# An Arginine on a Helix: A Nanobody against a RelE-Family Toxin

R12 was the most distinctive residue of this site: a long, positively charged side chain on a helix of the target, with a second arginine, R16, close by on the same helical face. Around them lay greasy residues (L15, L19, V33, V36, L44), an acid, D20, and a strand edge running from N4 to F7. An arginine can pair with an acid, accept an aromatic ring against its flat end, or repel another positive charge, so a binder had several ways to meet it.

The target was the toxin component of a RelE-family toxin-antitoxin system; toxins of this family typically cut messenger RNA. The binder was a nanobody, a single antibody domain that recognizes its target mainly through three loops, CDR1 to CDR3. Structures and outcomes alike were computed as estimates of interface quality, and no experiment stands behind them. Residues are numbered sequentially along each chain shown, not by an antibody scheme.

Target sequence: MTWNVEFTDRARRDLRDILDYITYKFHEPQTAVKLVRQITKEILSLDNMPMRYRLYDNEPLKSQGLRCFPVKNYIVFYYPDESKNTVYAVRIIYGGRDIRHKLMETEPNNFKTKSPPEEC

Starting nanobody: QVQLVESGGGSVQAGGSLRLSCAASGQTSSIYAMGWFRQAPGKEREGVAALDTRSGGTYYADSVKGRFTVSLDNAKNTVYLQMNSLKPEDTALYYCAADIVFYDYYFIEELYNYWGQGTQVTVSA

Co-folded model of the target and the binder:
């Protein structure tokens, strides 16, 4: 069964921010383009078997079904919603950052994150 | 996901006109920009025209400004490329592409997530 794959507005902003950061801070526009293209391609592959990646390690997001996988130095966070047959890519966060804090920016009343650094 | 199918290619004499169509299907509400690209024999693929599906803004390569017009029919999820005053240099395989993120870089082909199969345009002198 093939799932729909959707990017939330915040996930699209994360991708644009990654593109702009690498382009302007590191002056590497071709690297930035290649990276966001690769991240997007991996997210779109979730149309098939989206439960194949592990749940995020910490509650309450684990019990809510938040899953994650790495692409290069970034971690993709997503929810499969079986009732809508749709995967929602919700965040793309640099792995060296405080992931719990960054996830709280998405859903501040649901997030209680613990001890950095975290890995997916 | 999104499927794109181009049509309307063909052969025409210089000075003539053609209208290309790109029909989108699937998750079309996720499309934030549509672009037209072309590849002439022995050359790299290049951006021709693009449309921001939310604002209706249009963008053109310098080589086609004033001759080509891109437009959108939202009801049909179809983007058109009206090509007027065609020149032999316009001979190429024309591709339609869709950007589902909205990077605001209309002529960087690597930022487009979905591509059509292409339709051939041949302009004879």
């Amino acid at each position: 069964m093939t799932w729909n794959v959707e990017f939330t507005d915040r996930a699209r902003r994360d991708l644009r921010d990654i593109l702009d950061y690498i382009t302007y801070k590191f002056h590497e526009p071709q690297t930035a383009v290649k990276l966001v293209r690769q991240i997007t391609k991996e997210i779109l592959s979730l149309d098939n078997m989206p439960m194949r990646y592990r749940l995020y390690d910490n509650e309450p997001l684990k019990s809510q079904g938040l899953r994650c996988f790495p692409v290069k130095n970034y971690i993709v966070f997503y929810y499969p919603d079986e009732s809508k047959n749709t995967v929602y890519a919700v965040r793309i966060i640099y792995g060296g950052r405080d992931i719990r804090h960054k996830l709280m920016e998405t859903e501040p009343n649901n997030f209680k994150t613990k001890s950095p650094p975290e890995e997916c | 996901q999104v499927q794109l199918v181009e049509s309307g290619g063909g052969s025409v004499q210089a000075g003539g006109s053609l209208r290309l169509s790109c029909a989108a299907s699937g998750q079309t509400s996720s499309i934030y920009a549509m672009g037209w690209f072309r590849q002439a024999p022995g050359k790299e693929r290049e951006g021709v025209a693009a449309l921001d599906t939310r604002s209706g803004g249009t963008y053109y390569a310098d080589s086609v400004k004033g001759r080509f017009t891109v437009s959108l029919d939202n009801a049909k999820n179809t983007v058109y490329l009206q090509m007027n005053s065609l020149k032999p240099e316009d001979t190429a395989l024309y591709y339609c592409a869709a950007d589902i993120v909205f990077y605001d870089y209309y002529f960087i082909e690597e930022l487009y997530n979905y591509w059509g199969q292409g339709t051939q345009v041949t302009v004879s002198a």

In the starting model, CDR3 covered most of the site. I100 rested against F7 and L44, Y103 spread over L15, R16, L19 and V36, and L111 sat against V33. From CDR1, Y32 met R12. Each mutant below was compared with the parent, the best design so far.

## 1. Y105R

The Y105R mutant showed improved predicted binding to the target, and it became the parent. Position 105 sits in CDR3. The tyrosine had rested against L19 and hydrogen-bonded to Y24. The arginine kept the L19 contact and formed a salt bridge with D20. The likely reason is charge: a positive side chain suited the target's acid.

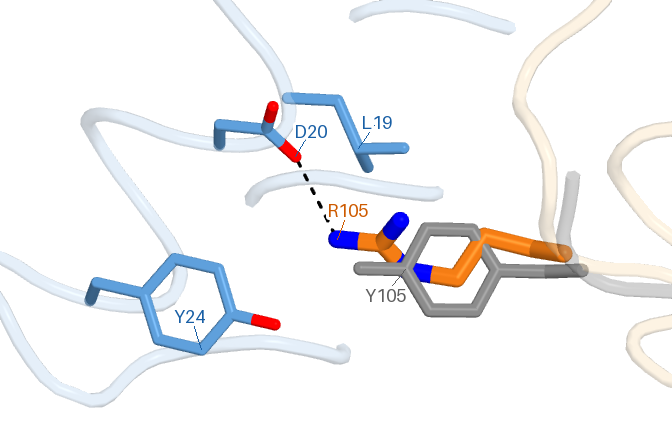
Close-up of Y105R, with the old side chain in gray, the new one in orange and target residues L19, D20 and Y24 in blue. Dashes in these pictures mark polar contacts in a single prediction; the description keeps to bonds found in a majority of the models.

## 2. Q27I and Y103E

Q27I with Y103E on the target: probable impairment, and a large one by prediction. The parent was kept. In CDR1, Q27 had touched N4; I27 held no lasting contact. In CDR3, the broad contacts of Y103 gave way to a salt bridge between E103 and R12. The binder also shifted: F102 gained L15 and L19, V101 left R12, and R105 came near the like-charged R16. The new salt bridge may not have repaid the lost tyrosine surface, though the pair cannot be separated here.

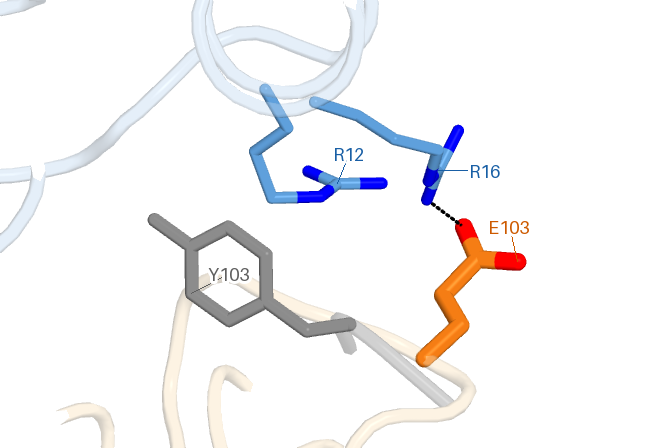
Close-up of Y103E, with the parent binder laid onto the new pose, beside target residues R12 and R16.

## 3. D99N, I100V and R105Y

With D99N, I100V and R105Y adopted together, the binder was predicted to bind the target far more loosely, so the parent stayed. All three lie in CDR3. Residue 99 had no steady target contact before or after. V100 lost the hold of I100 on F7 and L44. Y105 still met L19 and D20, but with a hydrogen bond to D20 in place of the salt bridge. V101 moved from R12 and L15 to F7, while its backbone bonded to R12. Valine's smaller side chain may have filled the greasy spot less well in this setting.

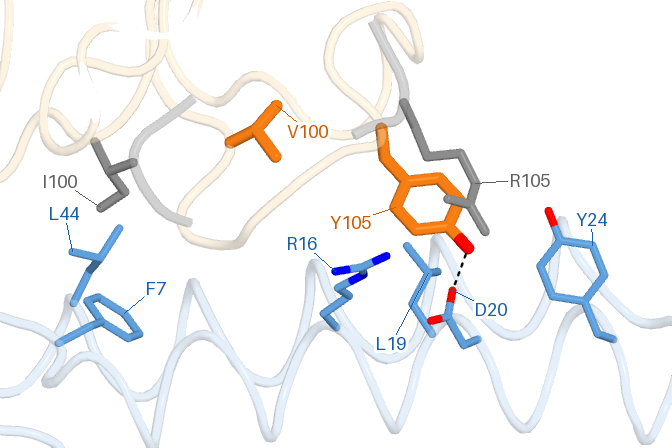
Close-up of R105Y and I100V, with target residues F7, R16, L19, D20, Y24 and L44.

## 4. Y32W and F102V

When Y32W and F102V were modeled together, the complex with the target was predicted to be destabilized, by a plain margin. The parent remained. W32, in CDR1, still lay against R12 but lost the tyrosine's hydrogen bond to it. In CDR3, F102 had only grazed R16; V102 made a backbone hydrogen bond to that residue, and the backbone of I100 gained one to R12. The missing tyrosine hydroxyl is a plausible cause, but F102V may share the blame.

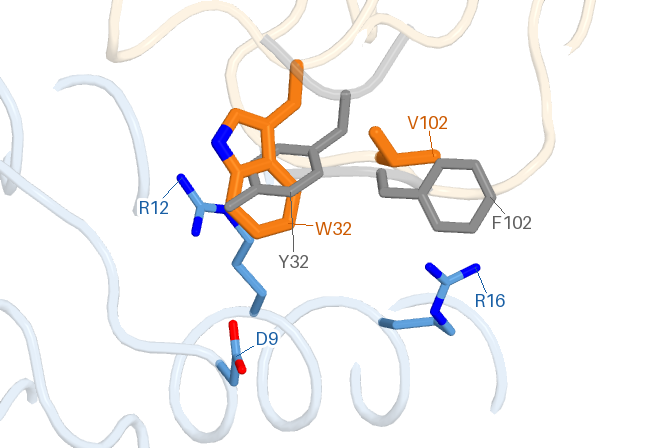
Close-up of Y32W and F102V, with target residues D9, R12 and R16.

## 5. Y103L and R105L

Computationally, the binder carrying Y103L and R105L bound far less favorably than the parent, which was retained. L103 made no steady contact where Y103 had covered four target residues. L105 kept L19 but gave up the salt bridge with D20. Neighboring V101 left R12 and L15 for F7. Two leucines could supply neither the aromatic surface nor the positive charge of the side chains they replaced, which probably mattered, although the two effects remain mixed.

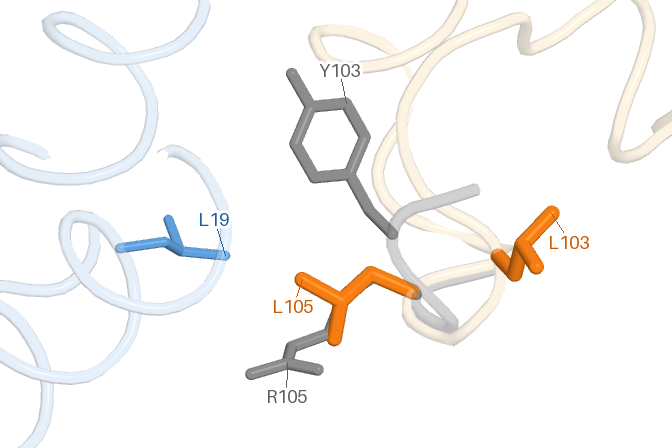
Close-up of Y103L and R105L, with the parent binder laid onto the new pose, beside target residue L19.

## 6. I100N and R105L

For I100N with R105L, predicted binding deteriorated sharply relative to the parent, and neither mutation was kept. N100 abandoned F7 and L44. L105 moved to R16, leaving L19 and D20. The binder settled differently: Q27 touched T2, while the side chains of S30 and Y32 bonded to the backbones of V5 and F7. In exchange, Y32 lost its hydrogen bond to R12, and V101 lost R12 and L15. A polar asparagine was probably a poor match for the greasy spot, but R105L changed at the same time.

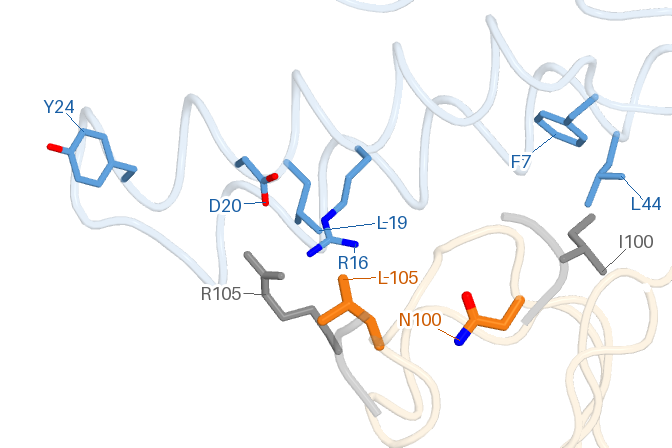
Close-up of R105L and I100N, with target residues F7, R16, L19, D20, Y24 and L44.

## 7. F102L, R105Y and N113Y

The mutant with F102L, R105Y and N113Y showed reduced predicted binding to the target; the drop was plain, and the parent held. All three positions are in CDR3. L102 grazed R16 much as F102 had. Y105 met L19 and Y24 and hydrogen-bonded to D20 and Y24, but the salt bridge was gone. Y113 rested against K41, whereas N113 had brushed T40. R105Y reversed the first mutation, so losing that charge pair probably contributed; the shares of the other two are unknown.

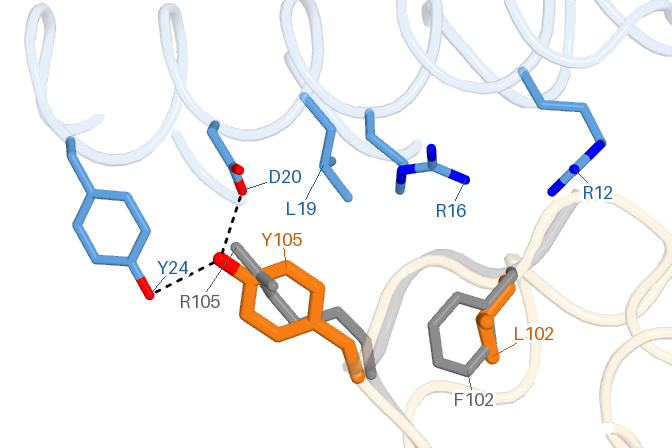
Close-up of R105Y and F102L, with target residues R12, R16, L19, D20 and Y24.

## 8. L111I

L111I on the target: probable impairment, predicted to be large. The parent was unchanged. L111 sits late in CDR3, where it had lain firmly against V33. Isoleucine only skimmed that valine, while V101 picked up F7. Both side chains are greasy and equal in size, so the difference probably lay in shape: isoleucine branches closer to the backbone.

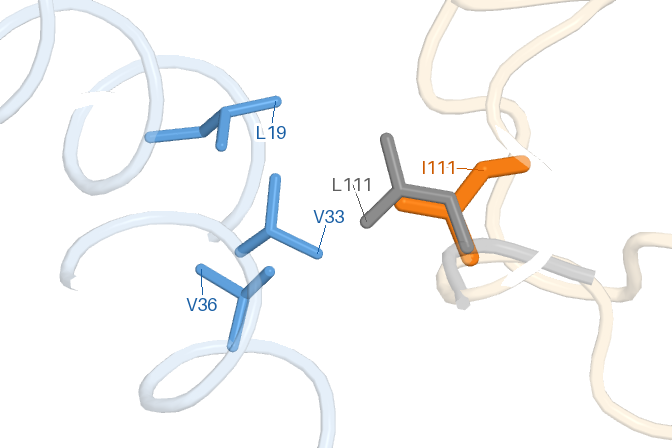
Close-up of L111I, with target residues L19, V33 and V36.

## 9. Q27I, I100V and Y103E

Once Q27I, I100V and Y103E were adopted, the binder was predicted to bind the target more tightly, and all three were carried forward alongside R105. I27 barely met N4. V100 held both F7 and L44, and E103 formed salt bridges with R12 and R16. The pose shifted: V101 left the R12 side chain for F7 but bonded to R12 through its backbone, F102 reached L15, and Y32 lost its hydrogen bond to R12.

Q27I and Y103E had fared far worse without I100V, so in this company I100V made the difference. The slimmer valine may have let the loop settle where E103 could reach both arginines.

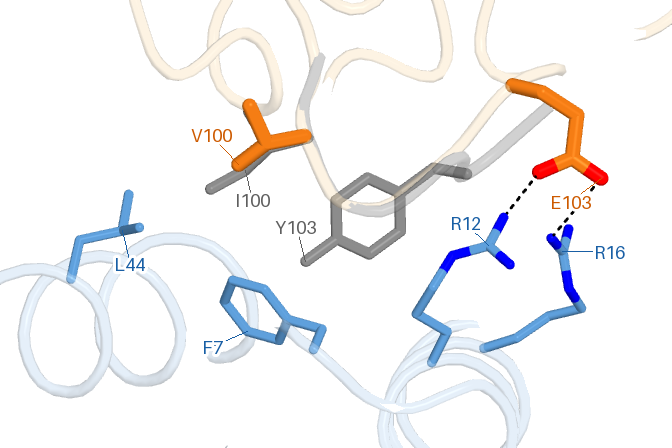
Close-up of Y103E and I100V, with the parent binder laid onto the new pose, beside target residues F7, R12, R16 and L44.

## 10. E110W

When E110W was modeled, the complex with the target was predicted to be strongly destabilized, and the parent stood. E110, in CDR3, had rested against V33. With tryptophan there, the model offered no placement reliable enough to read contacts from. The much larger side chain may simply have been too bulky beside V33.

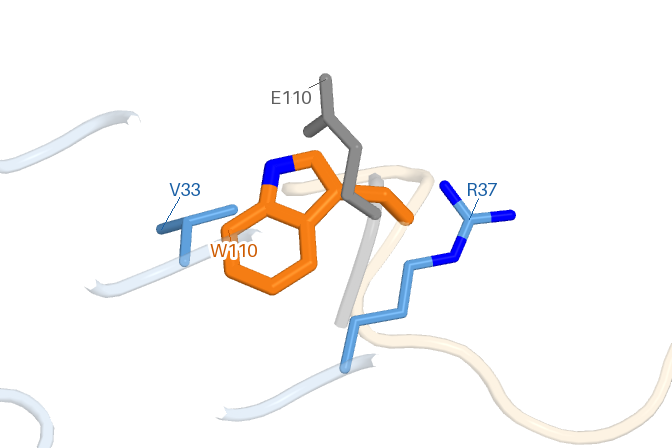
Close-up of E110W, with target residues V33 and R37.

## 11. Y32N

Computationally, the binder carrying Y32N bound far less favorably than the parent, which was kept. In this parent, Y32 met R12 through its ring alone. N32 scarcely reached the arginine. As the only mutation, it isolates the position: the loss probably reflects the missing aromatic surface against R12.

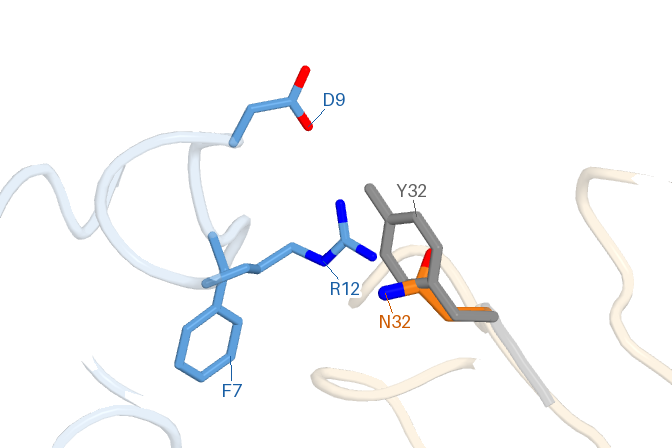
Close-up of Y32N, with target residues F7, D9 and R12.

## 12. Y32H and L111S

For Y32H with L111S, predicted binding deteriorated greatly relative to the parent, and both were dropped. Y32 had lain against R12, and L111 against V33 and V36. Neither replacement received a trustworthy position, so no new contacts can be described. Serine is small and polar, a likely mismatch for two valines, but the contribution of histidine cannot be separated from it.

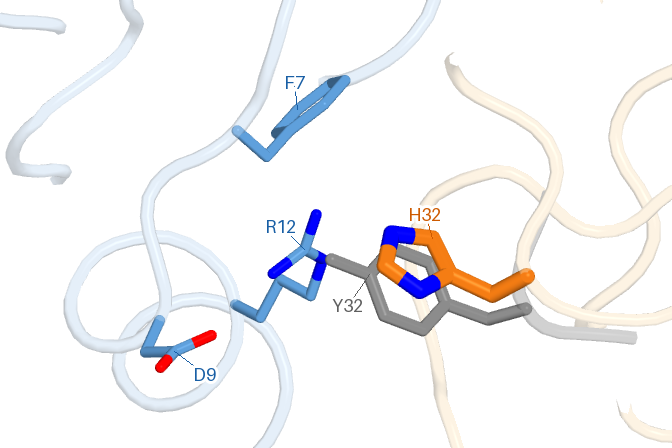
Close-up of Y32H, with target residues F7, D9 and R12.

## 13. R54W, R105Q and L111D

The mutant with R54W, R105Q and L111D showed greatly reduced predicted binding to the target, leaving the parent in place. R54, in CDR2, had sat near R12, positive beside positive. R105 had bridged to D20 and touched L19, though it also lay near R16. L111 had covered V33 and V36. The model placed none of the three new side chains dependably. A charged aspartate against valines was probably costly; whether R54W helped or hurt cannot be told.

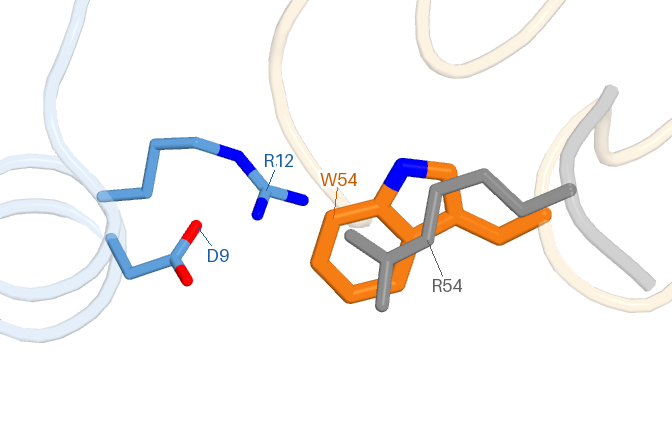
Close-up of R54W, with the mutant laid onto the parent's pose, beside target residues D9 and R12.

## 14. V100E

V100E on the target: probable impairment, again large by prediction, and V100 was retained. The valine had nestled against F7 and L44. Glutamate had no dependable placement in the model. As a lone mutation, it points to the position itself: a negative charge probably fitted badly between two greasy side chains.

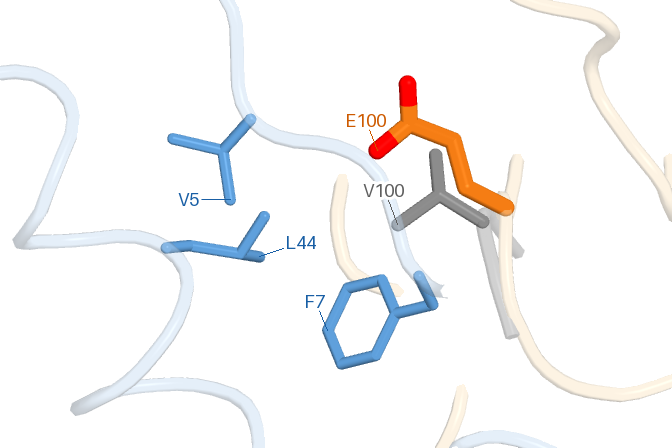
Close-up of V100E, with the mutant laid onto the parent's pose, beside target residues V5, F7 and L44.

## 15. V101W

With V101W adopted, the binder was predicted to bind the target far more loosely, and V101 stayed in the parent. The valine had touched F7, L15 and T40, with a backbone hydrogen bond to R12. The tryptophan touched F7, R12, L15 and V36 and hydrogen-bonded to T40, but the backbone bond was lost. The contacts alone do not explain so large a drop; the bulk of tryptophan may have strained the fit.

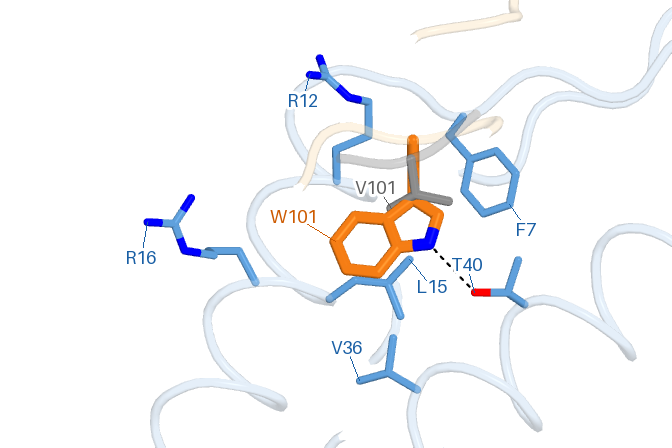
Close-up of V101W, with target residues F7, R12, L15, R16, V36 and T40.

## 16. Y32L, E103R and R105Q

When Y32L, E103R and R105Q were modeled together, the complex with the target was predicted to be strongly destabilized. The parent was kept. L32 still touched R12, but R103 only brushed R16 where E103 had bridged both arginines, and Q105 held nothing steadily. New contacts from Q1 to T2 and N4, and from T28 to E6, did not compensate; V100 lost L44 and V101 lost F7. Placing a positive charge at 103, facing two arginines, was probably unfavorable, though three mutations share the result.

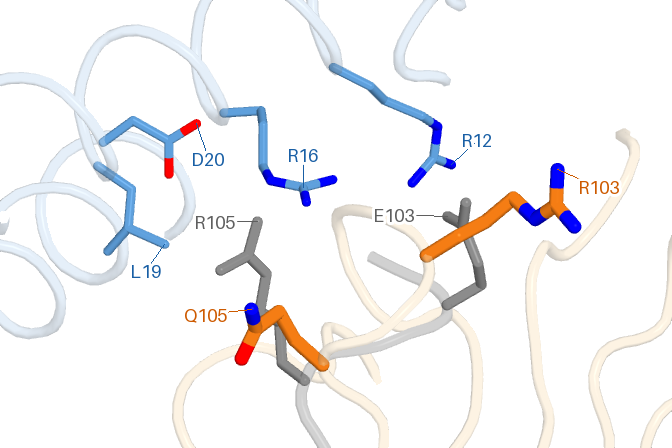
Close-up of R105Q and E103R, with target residues R12, R16, L19 and D20.

## 17. Y114L

Computationally, the binder carrying Y114L bound far less favorably than the parent, which held its place. Y114 lies near the end of CDR3 and had rested against L44. L114 made no steady contact. Both side chains can sit against a greasy neighbor, so the tyrosine's greater size probably mattered.

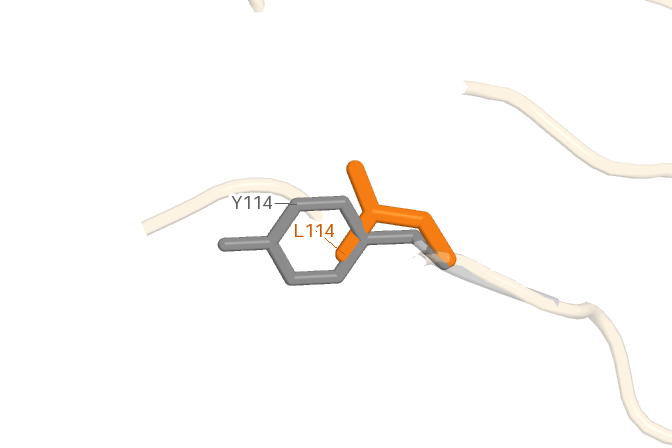
Close-up of Y114L, with the parent binder laid onto the new pose and no target residue near enough to be drawn.

## 18. D99N and R105Y

For D99N with R105Y, predicted binding improved relative to the parent, and both were carried forward. N99, like D99, had no steady contact with the target. R105 had bridged to D20 while sitting near the like-charged R16. Y105 gave up that bridge, hydrogen-bonded to R16, and lay against R16 and L19; V101 lost L15. Relief from the clash of like charges may explain the gain, though D99N cannot be excluded.

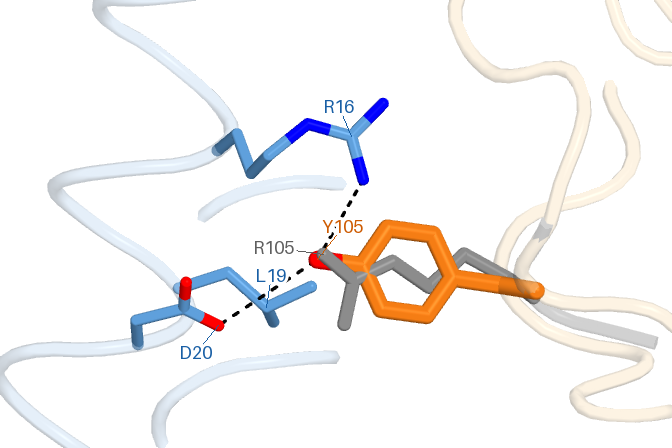
Close-up of R105Y, with target residues R16, L19 and D20.

## The final design

The last parent was the best design overall, predicted to bind far better than the start. It differed from the start by Q27I, D99N, I100V and Y103E; position 105 had returned to tyrosine.

Final nanobody: QVQLVESGGGSVQAGGSLRLSCAASGITSSIYAMGWFRQAPGKEREGVAALDTRSGGTYYADSVKGRFTVSLDNAKNTVYLQMNSLKPEDTALYYCAANVVFEDYYFIEELYNYWGQGTQVTVSA

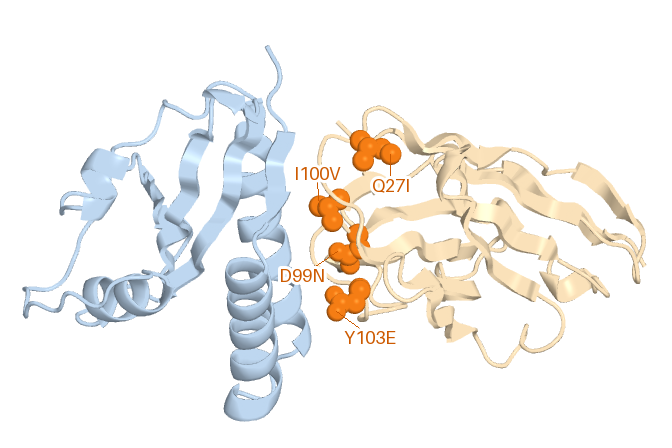
The whole final complex, with the target in pale blue, the binder in pale orange and the side chains that differ from the start as orange spheres.

## What this target wanted from a binder

The predictions favored an acid facing R12 and R16. E103 filled that role, but only once V100 accompanied it and I27; arginine at 103 came with a large loss, in mixed company. Near R12, the predictions favored keeping Y32. Asparagine alone was costly there, and tryptophan, histidine and leucine all appeared in losing combinations.

Beside F7 and L44, position 100 favored a compact, greasy side chain. Valine succeeded with E103 but not in the earlier setting with Y103, while glutamate was harmful by itself. V101 was best left alone, since tryptophan failed despite its many contacts. Against V33 and V36, L111 was favored even over isoleucine. E110 and Y114 also tolerated no change that was tried, each tested once.

Position 105 depended on its surroundings. Arginine helped beside Y103 by reaching D20; tyrosine was favored, together with N99, once E103 was present. Leucine and glutamine there appeared only in losing combinations. The broader advice was to pair charges with their opposites, keep polar groups away from the greasy patches, avoid forcing in bulk, and retest a mutation when its neighbors change.